Fitting an antibody to a charged face of a PqqD family protein

How does an antibody grip a surface crowded with glutamate, aspartate, lysine and arginine? Water already serves these side chains well, so a binder must offer suitable partners for whatever it covers. That is the problem posed by our target, a PqqD family protein from Lachnospiraceae. None of these binders has been made or tested; structures and outcomes alike are computed.

The target: MGRKKEKKENYLDYVFMKNPAYAWKEKEDGLVCLIIEWKGFYHWLAQKVFHRPKQSEIAMDALGSFVWKQLDGKRDMHEVAELVKQEFGEKADPVYERLIKFVEIMRDNKFVLLKEERKDA

The starting antibody Fv: VH: QVQLVESGGGVVQPGRSLRLSCAASGFTFRNYKMHWVRQAPGKGLEWVAIIRRDADNKYYADSVKGRFTISRDNSKNTLHLQMNSLRAEDTAIYYCARFNYSNNPSEMSLFLDVWGQGTTVTVSS VL: QSVLTQPPSVSEAPRQRVTISCSGSSSDFGKLFLNWYQQFPGKAPKLLIYYNNKRPSGVSDRFSGSKSGTSASLAISGLQSEDEAYYYCAAYLILAHSMVFGGGTKLTVL

Predicted complex (target, then binder):
């Protein structure tokens, strides 16, 4: 209980970057689509034996698309939350919970990476 | 009590270097992003640089980019500004300031809530 | 060449109300959350207003902020001689990783 609350508060201080392993595109309506290419032996097998497509697309809604575009490896989640509030106003509320949930899902799927901190100054 | 104290200002000739320091006390320094802001004589406030919690995560105003280096030592609770290739237009009072935010979504904002007293840098030929 | 524009000075009589304007040249000005800073001569700036219109603890309710699409204002009611200072609007430009200040406005109480 206290550990989850502390971790949630720590998330707002975290900095995330897009995982460069996944291409993405912005559609004409401003929404983001992740492009997932299967590679390696299982990709080869899926294409040649099971006739699976080379890539999959994951579409994001307006909030997710906006957040995705702001993850630059420099801004922390407090800064991203303020950008979301500036863009969507009250429609973003509860902004902290929604942002953390989105980022946790993206992190769990490895679409975004927690930027490592340097130890030496 | 939360406090920031700048030091290292002085009178130097153009082309020389100075290193400013800012000693922080009364708060957990490593958890805060920090700024340098300067003010030339008779002029307004000019933002100089930001450093985030990650000391490699830093940005500069175009007027100082390539000449100034912001840094922090979290073990000593100090912020620094290395100023190289100083010019007459760098003459100013230099403030360090703590960047903060409100956790209340109804009052969400990023702001400079604590400022030091400033240290004066004069660059004259 | 500030992104935020303020008049260089304003003046008003004691006990009256004065407003100090702040306008931006950026199309995104309407989305920004502005700060206002008060600076007495020879002193460091002090945070006066954040989130366009919110006062930190310890700031008198004589100070109020407002913002509309293309401009913002700091209003000071019940003017006192102790309100003579410079007032700066400011914003953190999150996308640019930078802070901007208006040119500052000198308030004179007549």
């Amino acid at each position: 209980m206290g550990r989850k609350k502390e971790k949630k508060e720590n998330y707002l201080d975290y900095v995330f970057m897009k995982n460069p392993a996944y291409a993405w595109k912005e559609k004409e309506d401003g929404l983001v689509c992740l492009i997932i290419e299967w590679k390696g032996f299982y990709h080869w097998l899926a294409q040649k034996v099971f006739h699976r497509p080379k890539q999959s697309e994951i579409a994001m809604d307006a909030l997710g698309s906006f957040v995705w575009k702001q993850l630059d490896g420099k801004r922390d989640m407090h800064e991203v939350a303020e950008l979301v509030k500036q863009e969507f106003g009250e429609k973003a509320d509860p902004v902290y919970e929604r942002l953390i949930k989105f980022v946790e899902i993206m992190r769990d799927n490895k679409f975004v990476l927690l930027k490592e901190e340097r130890k030496d100054a | 009590q939360v406090q920031l104290v700048e030091s290292g200002g002085g009178v130097v000739q153009p082309g020389r270097s100075l290193r400013l320091s800012c000693a922080a006390s009364g708060f957990t320094f490593r958890n805060y992003k920090m700024h340098w802001v300067r003010q030339a004589p008779g002029k307004g406030l000019e933002w100089v640089a930001i450093i985030r919690r990650d000391a490699d995560n830093k940005y500069y105003a175009d007027s100082v980019k390539g000449r100034f280096t912001i840094s922090r030592d979290n073990s000593k609770n100090t912020l620094h500004l290395q100023m190289n290739s100083l010019r007459a237009e760098d003459t100013a009072i230099y403030y360090c300031a703590r960047f903060n935010y409100s956790n209340n979504p109804s009052e969400m904002s990023l702001f400079l809530d604590v400022w030091g007293q400033g240290t004066t840098v004069t660059v004259s030929s | 060449q500030s992104v935020l524009t303020q008049p260089p000075s304003v003046s008003e009589a004691p006990r009256q109300r004065v407003t100090i304007s702040c306008s931006g040249s950026s199309s995104d000005f309407g989305k920004l959350f502005l700060n206002w800073y008060q600076q007495f001569p020879g002193k460091a700036p002090k945070l006066l207003i954040y989130y366009n219109n919110k006062r930190p603890s310890g700031v008198s309710d004589r100070f109020s902020g407002s913002k509309s699409g293309t401009s913002a204002s700091l209003a000071i009611s019940g003017l006192q001689s102790e309100d003579e200072a410079y007032y700066y609007c400011a914003a953190y430009l999150i996308l640019a990783h930078s802070m901007v200040f208006g040119g500052g406005t000198k308030l004179t109480v007549l």

Numbering runs sequentially along each chain. The site centers on a helix carrying target His78 through Glu87, flanked by loops. Each variant is compared with the parent sequence, meaning the best design so far.

Heavy Arg53 hydrogen bonds to the backbone of target Asp13, light Phe33 lies against target Glu82, Lys85 and Gln86, and light Tyr92 hydrogen bonds to target Glu79. Where do we stand after mutating heavy arginine 53 to asparagine, light phenylalanine 33 to serine and light tyrosine 92 to aspartate?

Prediction: far behind the parent, with no reliable pose. Each side chain shortens, and the aspartate would probably repel target Glu79, but we cannot separate these effects.

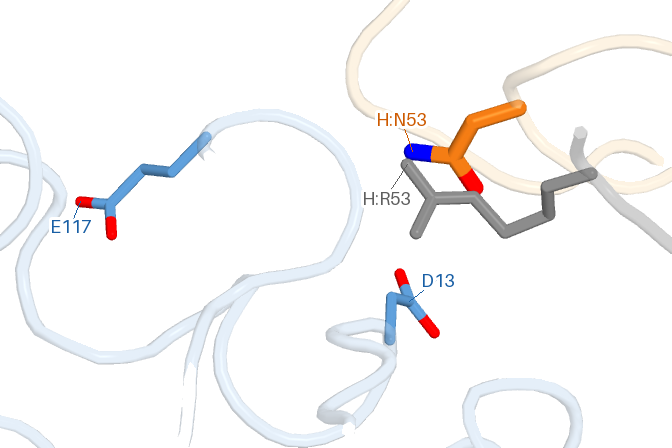
Heavy arginine 53 to asparagine with target Asp13 and Glu117, showing the old side chain in gray, the new in orange and target residues in blue. In every panel, a dashed line is a polar contact in that particular model; the description keeps to bonds found in a majority of the models.

Heavy Asp54 grazes target Lys115, Glu116 and Arg118, heavy Ser109 brushes target Glu82, and light Phe33 covers the helix. How would you rate heavy aspartate 54 to threonine, heavy serine 109 to threonine and light phenylalanine 33 to histidine together?

Prediction: they hurt badly, and the complex becomes uncertain. Phenylalanine has the most contact to lose, and a smaller, polar ring may pack less well, though either threonine could contribute.

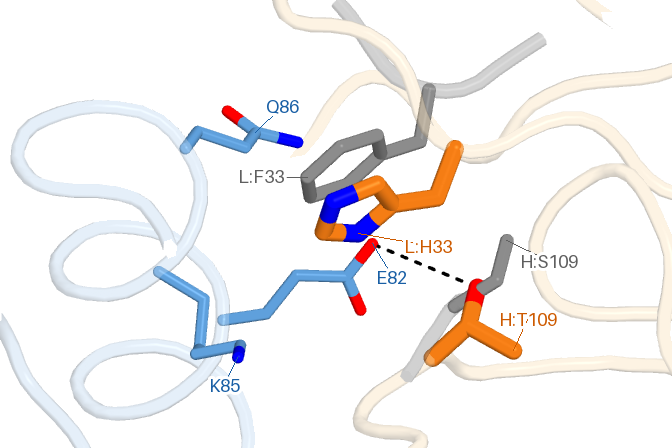
Light phenylalanine 33 to histidine and heavy serine 109 to threonine, with target Glu82, Lys85 and Gln86.

Consider heavy methionine 108 to phenylalanine. The methionine rests on target Ala81, Glu82 and Tyr96. Does the mutation raise, lower or preserve binding?

Prediction: it roughly preserves it. The ring meets the same residues, suggesting that this patch accepts different hydrophobic shapes. We keep the parent.

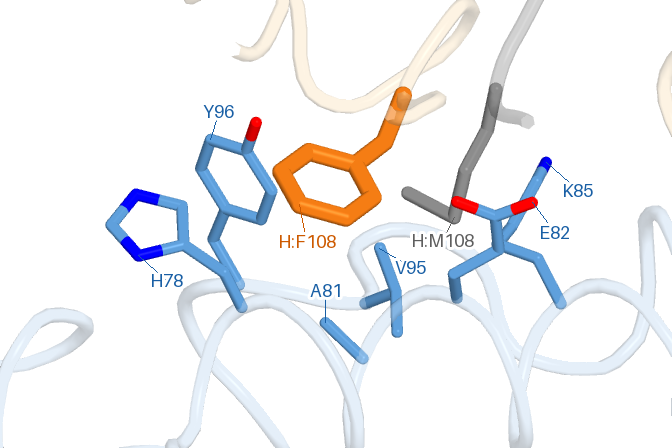
Heavy methionine 108 to phenylalanine, with target His78, Ala81, Glu82, Lys85, Val95 and Tyr96.

Heavy Arg52 forms a salt bridge with target Glu79, heavy Tyr101 leans on target His78, and heavy Ser109 just reaches target Glu82. Would heavy arginine 52 to aspartate, tyrosine 101 to leucine and serine 109 to isoleucine disrupt binding?

Prediction: yes, severely, leaving no trustworthy pose. An acid facing target Glu79 is a plausible cause, although the other mutations may share responsibility.

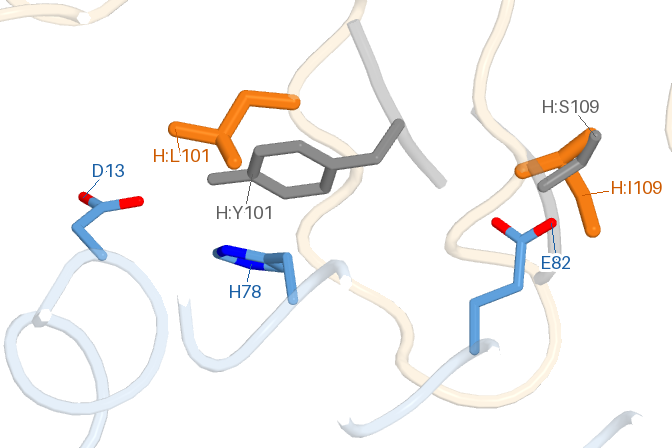
Heavy tyrosine 101 to leucine and serine 109 to isoleucine, overlaid on the parent's pose, with target Asp13, His78 and Glu82.

Light Tyr51 skims target Lys85, light Tyr92 bonds to target Glu79, and light Ile94 nestles among target Arg75, Glu79, Glu82 and Leu83. With light tyrosine 51 to arginine, tyrosine 92 to asparagine and isoleucine 94 to valine, is binding better, worse or the same?

Prediction: much worse, and the fit is unresolved. Asparagine may fall short of the glutamate, valine may leave a gap, and arginine may repel the lysine.

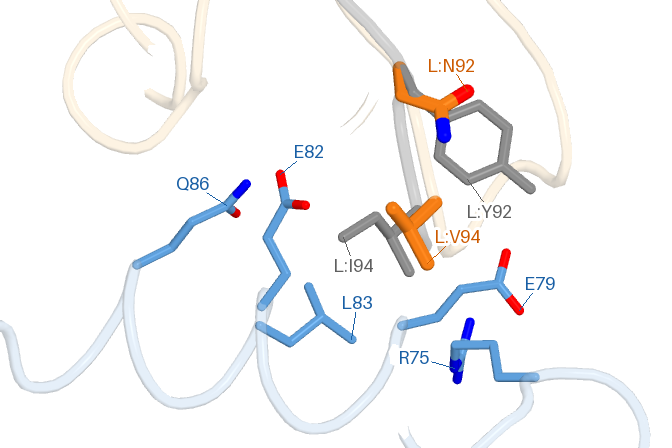
Light isoleucine 94 to valine and tyrosine 92 to asparagine, overlaid on the parent's pose, with target Arg75, Glu79, Glu82, Leu83 and Gln86.

Heavy Asn103 lightly meets target His78, while light Phe33 spans target Glu82, Lys85 and Gln86. Does pairing heavy asparagine 103 to methionine with light phenylalanine 33 to leucine help or hurt?

Prediction: it hurts greatly, with no settled pose. Leucine is hydrophobic too, so perhaps the flat ring matters, unless the methionine is responsible.

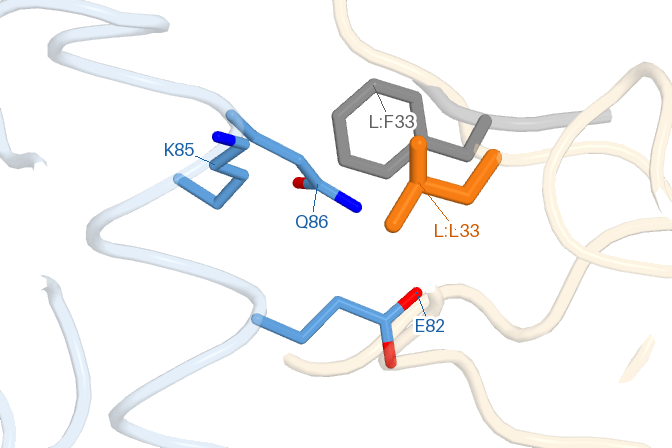
Light phenylalanine 33 to leucine, with target Glu82, Lys85 and Gln86.

Light Leu95 sits against target Leu83. Where does light leucine 95 to histidine stand relative to the parent?

Prediction: about level, so the parent stays. Histidine keeps that contact, which apparently does not require an aliphatic partner.

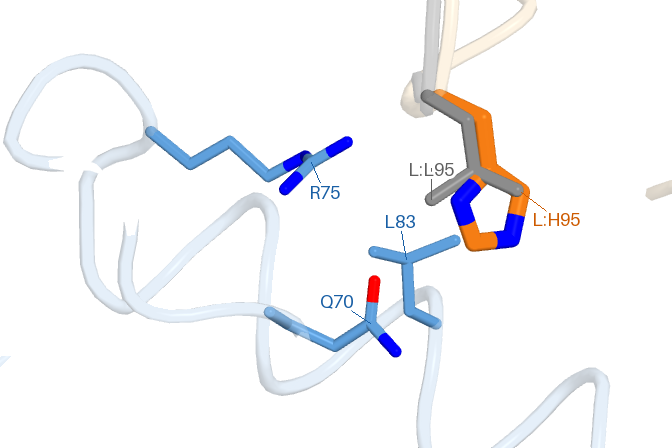
Light leucine 95 to histidine, with target Gln70, Arg75 and Leu83.

Return to heavy Arg52 and its salt bridge with target Glu79. How would you rate heavy arginine 52 to glutamate alone?

Prediction: it hurts badly, and no dependable pose remains. Here one mutation suffices, most likely because attraction to target Glu79 becomes repulsion.

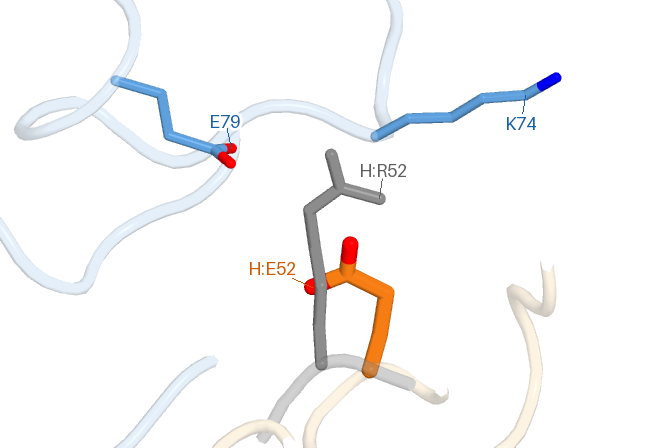
Heavy arginine 52 to glutamate, with target Lys74 and Glu79.

Now consider heavy arginine 52 to tyrosine, at the same salt bridge. Does it raise, lower or preserve binding?

Prediction: it roughly preserves it, and we retain arginine. Tyrosine hydrogen bonds to target Glu79 and lies against it, while light His97 loses contact with target Arg75. A long, neutral donor can apparently stand in for the positive charge.

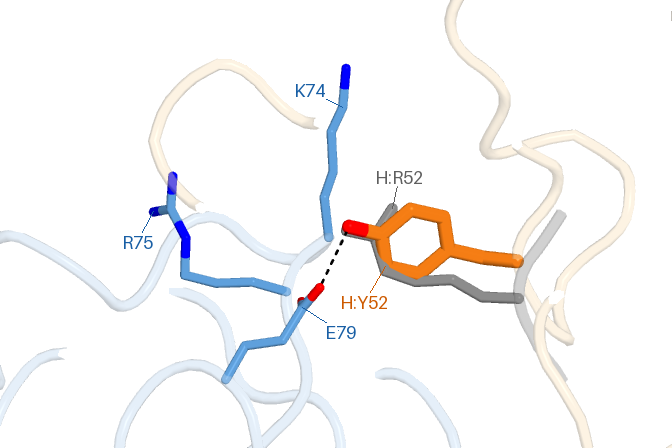
Heavy arginine 52 to tyrosine, with target Lys74, Arg75 and Glu79.

Light Phe33 covers target Glu82, Lys85 and Gln86, and light His97 rests on target Arg75. Would light phenylalanine 33 to glutamine with histidine 97 to glutamine disrupt binding?

Prediction: yes, severely, and the pose is in doubt. Flexible amides may cover these long target side chains less well than rings do.

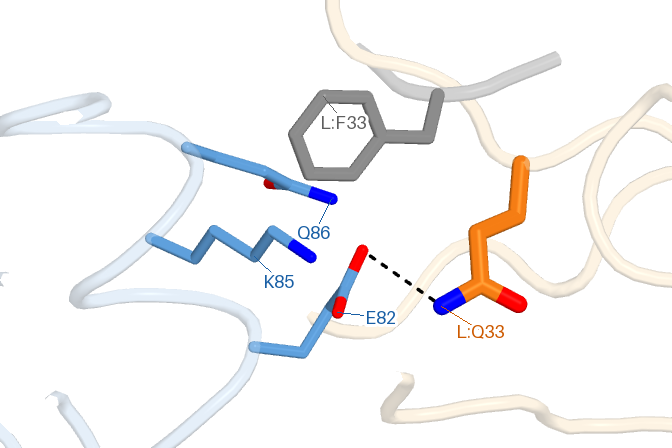
Light phenylalanine 33 to glutamine, with target Glu82, Lys85 and Gln86.

Heavy Tyr101 leans on target His78. Is heavy tyrosine 101 to histidine better, worse or the same?

Prediction: better, and this becomes the parent sequence. Histidine keeps the packing and adds a hydrogen bond to target His78. Elsewhere, heavy Arg52 now lies against target Lys74 and bonds to its backbone, and light Leu95 makes a backbone hydrogen bond to target Arg75. The smaller ring may let both chains settle more closely.

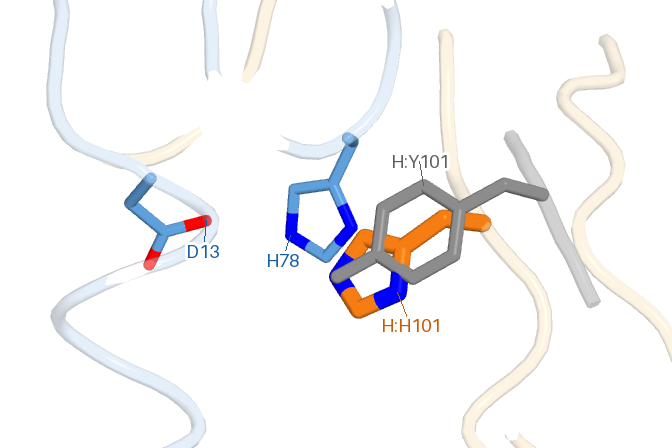
Heavy tyrosine 101 to histidine, with target Asp13 and His78.

In this parent, heavy Arg52 holds target Lys74 and Glu79, heavy Arg53 makes salt bridges with target Asp13 and Glu116, and light Phe33 still covers the helix. Do heavy arginine 52 to tyrosine, heavy arginine 53 to serine and light phenylalanine 33 to leucine help or hurt?

Prediction: they hurt greatly, leaving no credible pose. The tyrosine is tolerated alone in the earlier parent, so suspicion leans toward the lost salt bridges at 53 and the lost ring at 33.

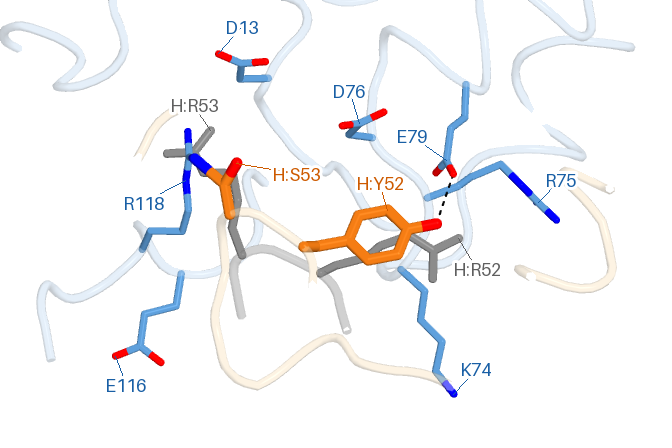
Heavy arginine 52 to tyrosine and arginine 53 to serine, with target Asp13, Lys74, Arg75, Asp76, Glu79, Glu116 and Arg118.

Heavy Arg53 pairs with target Asp13 and Glu116. Where does heavy arginine 53 to glutamate alone leave us?

Prediction: behind the parent. The glutamate sits near the like charge of target Asp76. Heavy Lys33 loses its salt bridge to target Glu79, and heavy Arg52 lets go of target Lys74, so repulsion seems to unsettle the neighbors too.

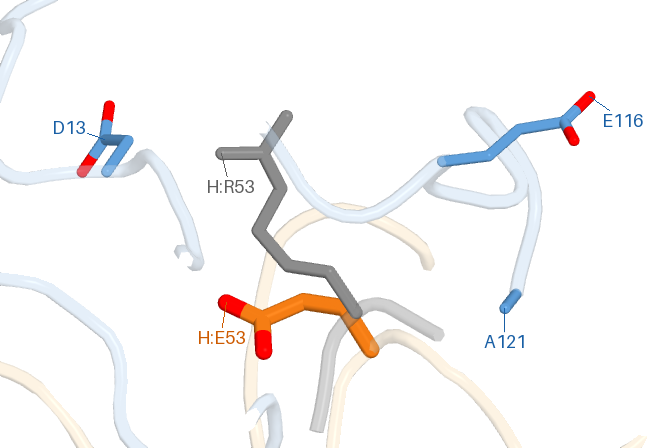
Heavy arginine 53 to glutamate, with target Asp13, Glu116 and Ala121.

Neither heavy Asp54 nor heavy Asp56 touches the target consistently in this parent. How would you rate heavy aspartate 54 to tryptophan with aspartate 56 to glutamine?

Prediction: they hurt badly, and the pose becomes unreliable. The contacts do not explain this; tryptophan might crowd or reshape the loop.

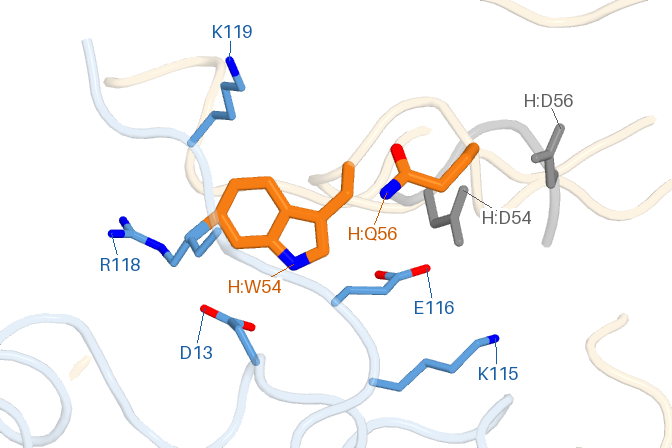
Heavy aspartate 54 to tryptophan and aspartate 56 to glutamine, with target Asp13, Lys115, Glu116, Arg118 and Lys119.

Consider heavy alanine 55 to proline with tyrosine 59 to phenylalanine. The alanine has no lasting target contact, and the tyrosine grazes target Lys74. Does the pair raise, lower or preserve binding?

Prediction: it raises it, and both mutations enter the parent sequence. Phenylalanine now packs against target Lys74, perhaps suiting its hydrocarbon stem. Proline makes no lasting contact but may stiffen the loop. Either could account for the gain.

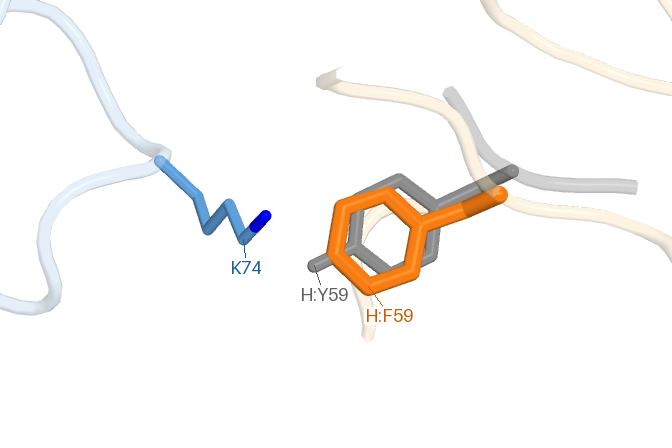
Heavy tyrosine 59 to phenylalanine, with target Lys74.

Heavy Leu110 rests on target Glu79 and makes a backbone hydrogen bond to target Glu82. Would heavy leucine 110 to glycine disrupt binding?

Prediction: yes, severely, with no convincing pose. Glycine removes the packing and probably loosens the backbone that makes the hydrogen bond.

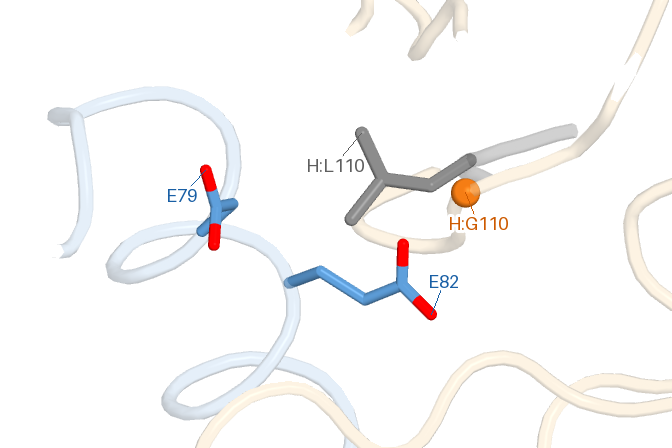
Heavy leucine 110 to glycine, overlaid on the parent's pose, with target Glu79 and Glu82.

Heavy Asp56 brushes target Lys74, and heavy Met108 now contacts target Ala81, Lys85, Val95 and Tyr96. Light Leu95 meets target Leu83 and bonds through its backbone to target Arg75. With heavy aspartate 56 to tyrosine, heavy methionine 108 to isoleucine and light leucine 95 to tyrosine, is binding better, worse or the same?

Prediction: better, and all three are kept. Heavy Tyr56 lies along target Arg118, Asp120 and Ala121, bonding to the Asp120 backbone. Heavy Ile108 adds target Glu82 to the methionine's contacts, while light Tyr95 keeps target Leu83 but loses the backbone bond. Heavy Asp54 gains a salt bridge to target Arg118, and heavy Leu110 reaches target His78. Engaging the target's tail plausibly helps, though no mutation is isolated.

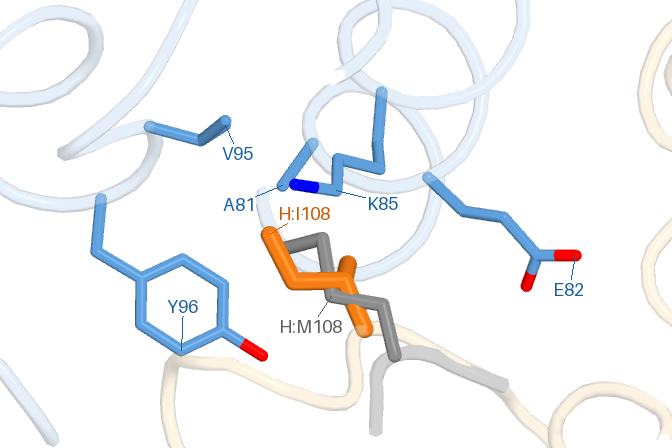
Heavy methionine 108 to isoleucine, with target Ala81, Glu82, Lys85, Val95 and Tyr96.

This is the best design overall, predicted to bind far better than the start and with a confidently modelled interface. It carries heavy Pro55, Tyr56, Phe59, His101 and Ile108, and light Tyr95.

Its sequence: VH: QVQLVESGGGVVQPGRSLRLSCAASGFTFRNYKMHWVRQAPGKGLEWVAIIRRDPYNKFYADSVKGRFTISRDNSKNTLHLQMNSLRAEDTAIYYCARFNHSNNPSEISLFLDVWGQGTTVTVSS VL: QSVLTQPPSVSEAPRQRVTISCSGSSSDFGKLFLNWYQQFPGKAPKLLIYYNNKRPSGVSDRFSGSKSGTSASLAISGLQSEDEAYYYCAAYLIYAHSMVFGGGTKLTVL

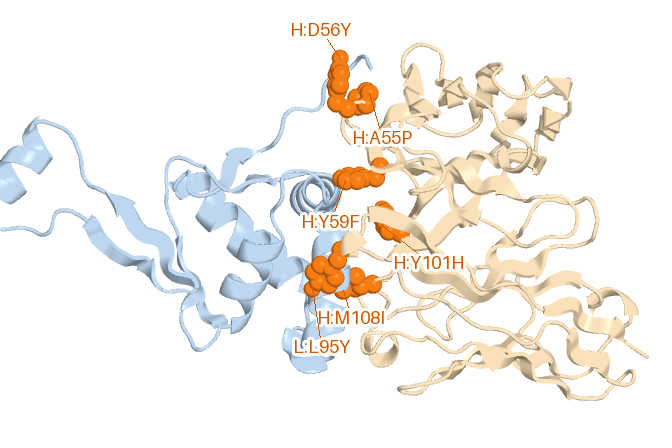
The whole final complex, with the target pale blue, the binder pale orange and side chains that differ from the start as orange spheres.

So what does this target want? The predictions favor cations and hydrogen-bond donors around target Asp13, Asp76 and Glu79, supplied by heavy Lys33, Arg52 and Arg53 and light Tyr92. Along the helix, they favor histidine at heavy 101, a hydrophobic side chain at heavy 108, leucine at heavy 110 and isoleucine at light 94, while light 95 accepts some variety. At the flanks, the favored design sets heavy Phe59 against target Lys74, and heavy Asp54, Pro55 and Tyr56 against the tail.

They argue against acids at heavy 52 or 53 and glycine at heavy 110. They also favor keeping light Phe33: every variant replacing it fares far worse in the models, although always alongside other mutations.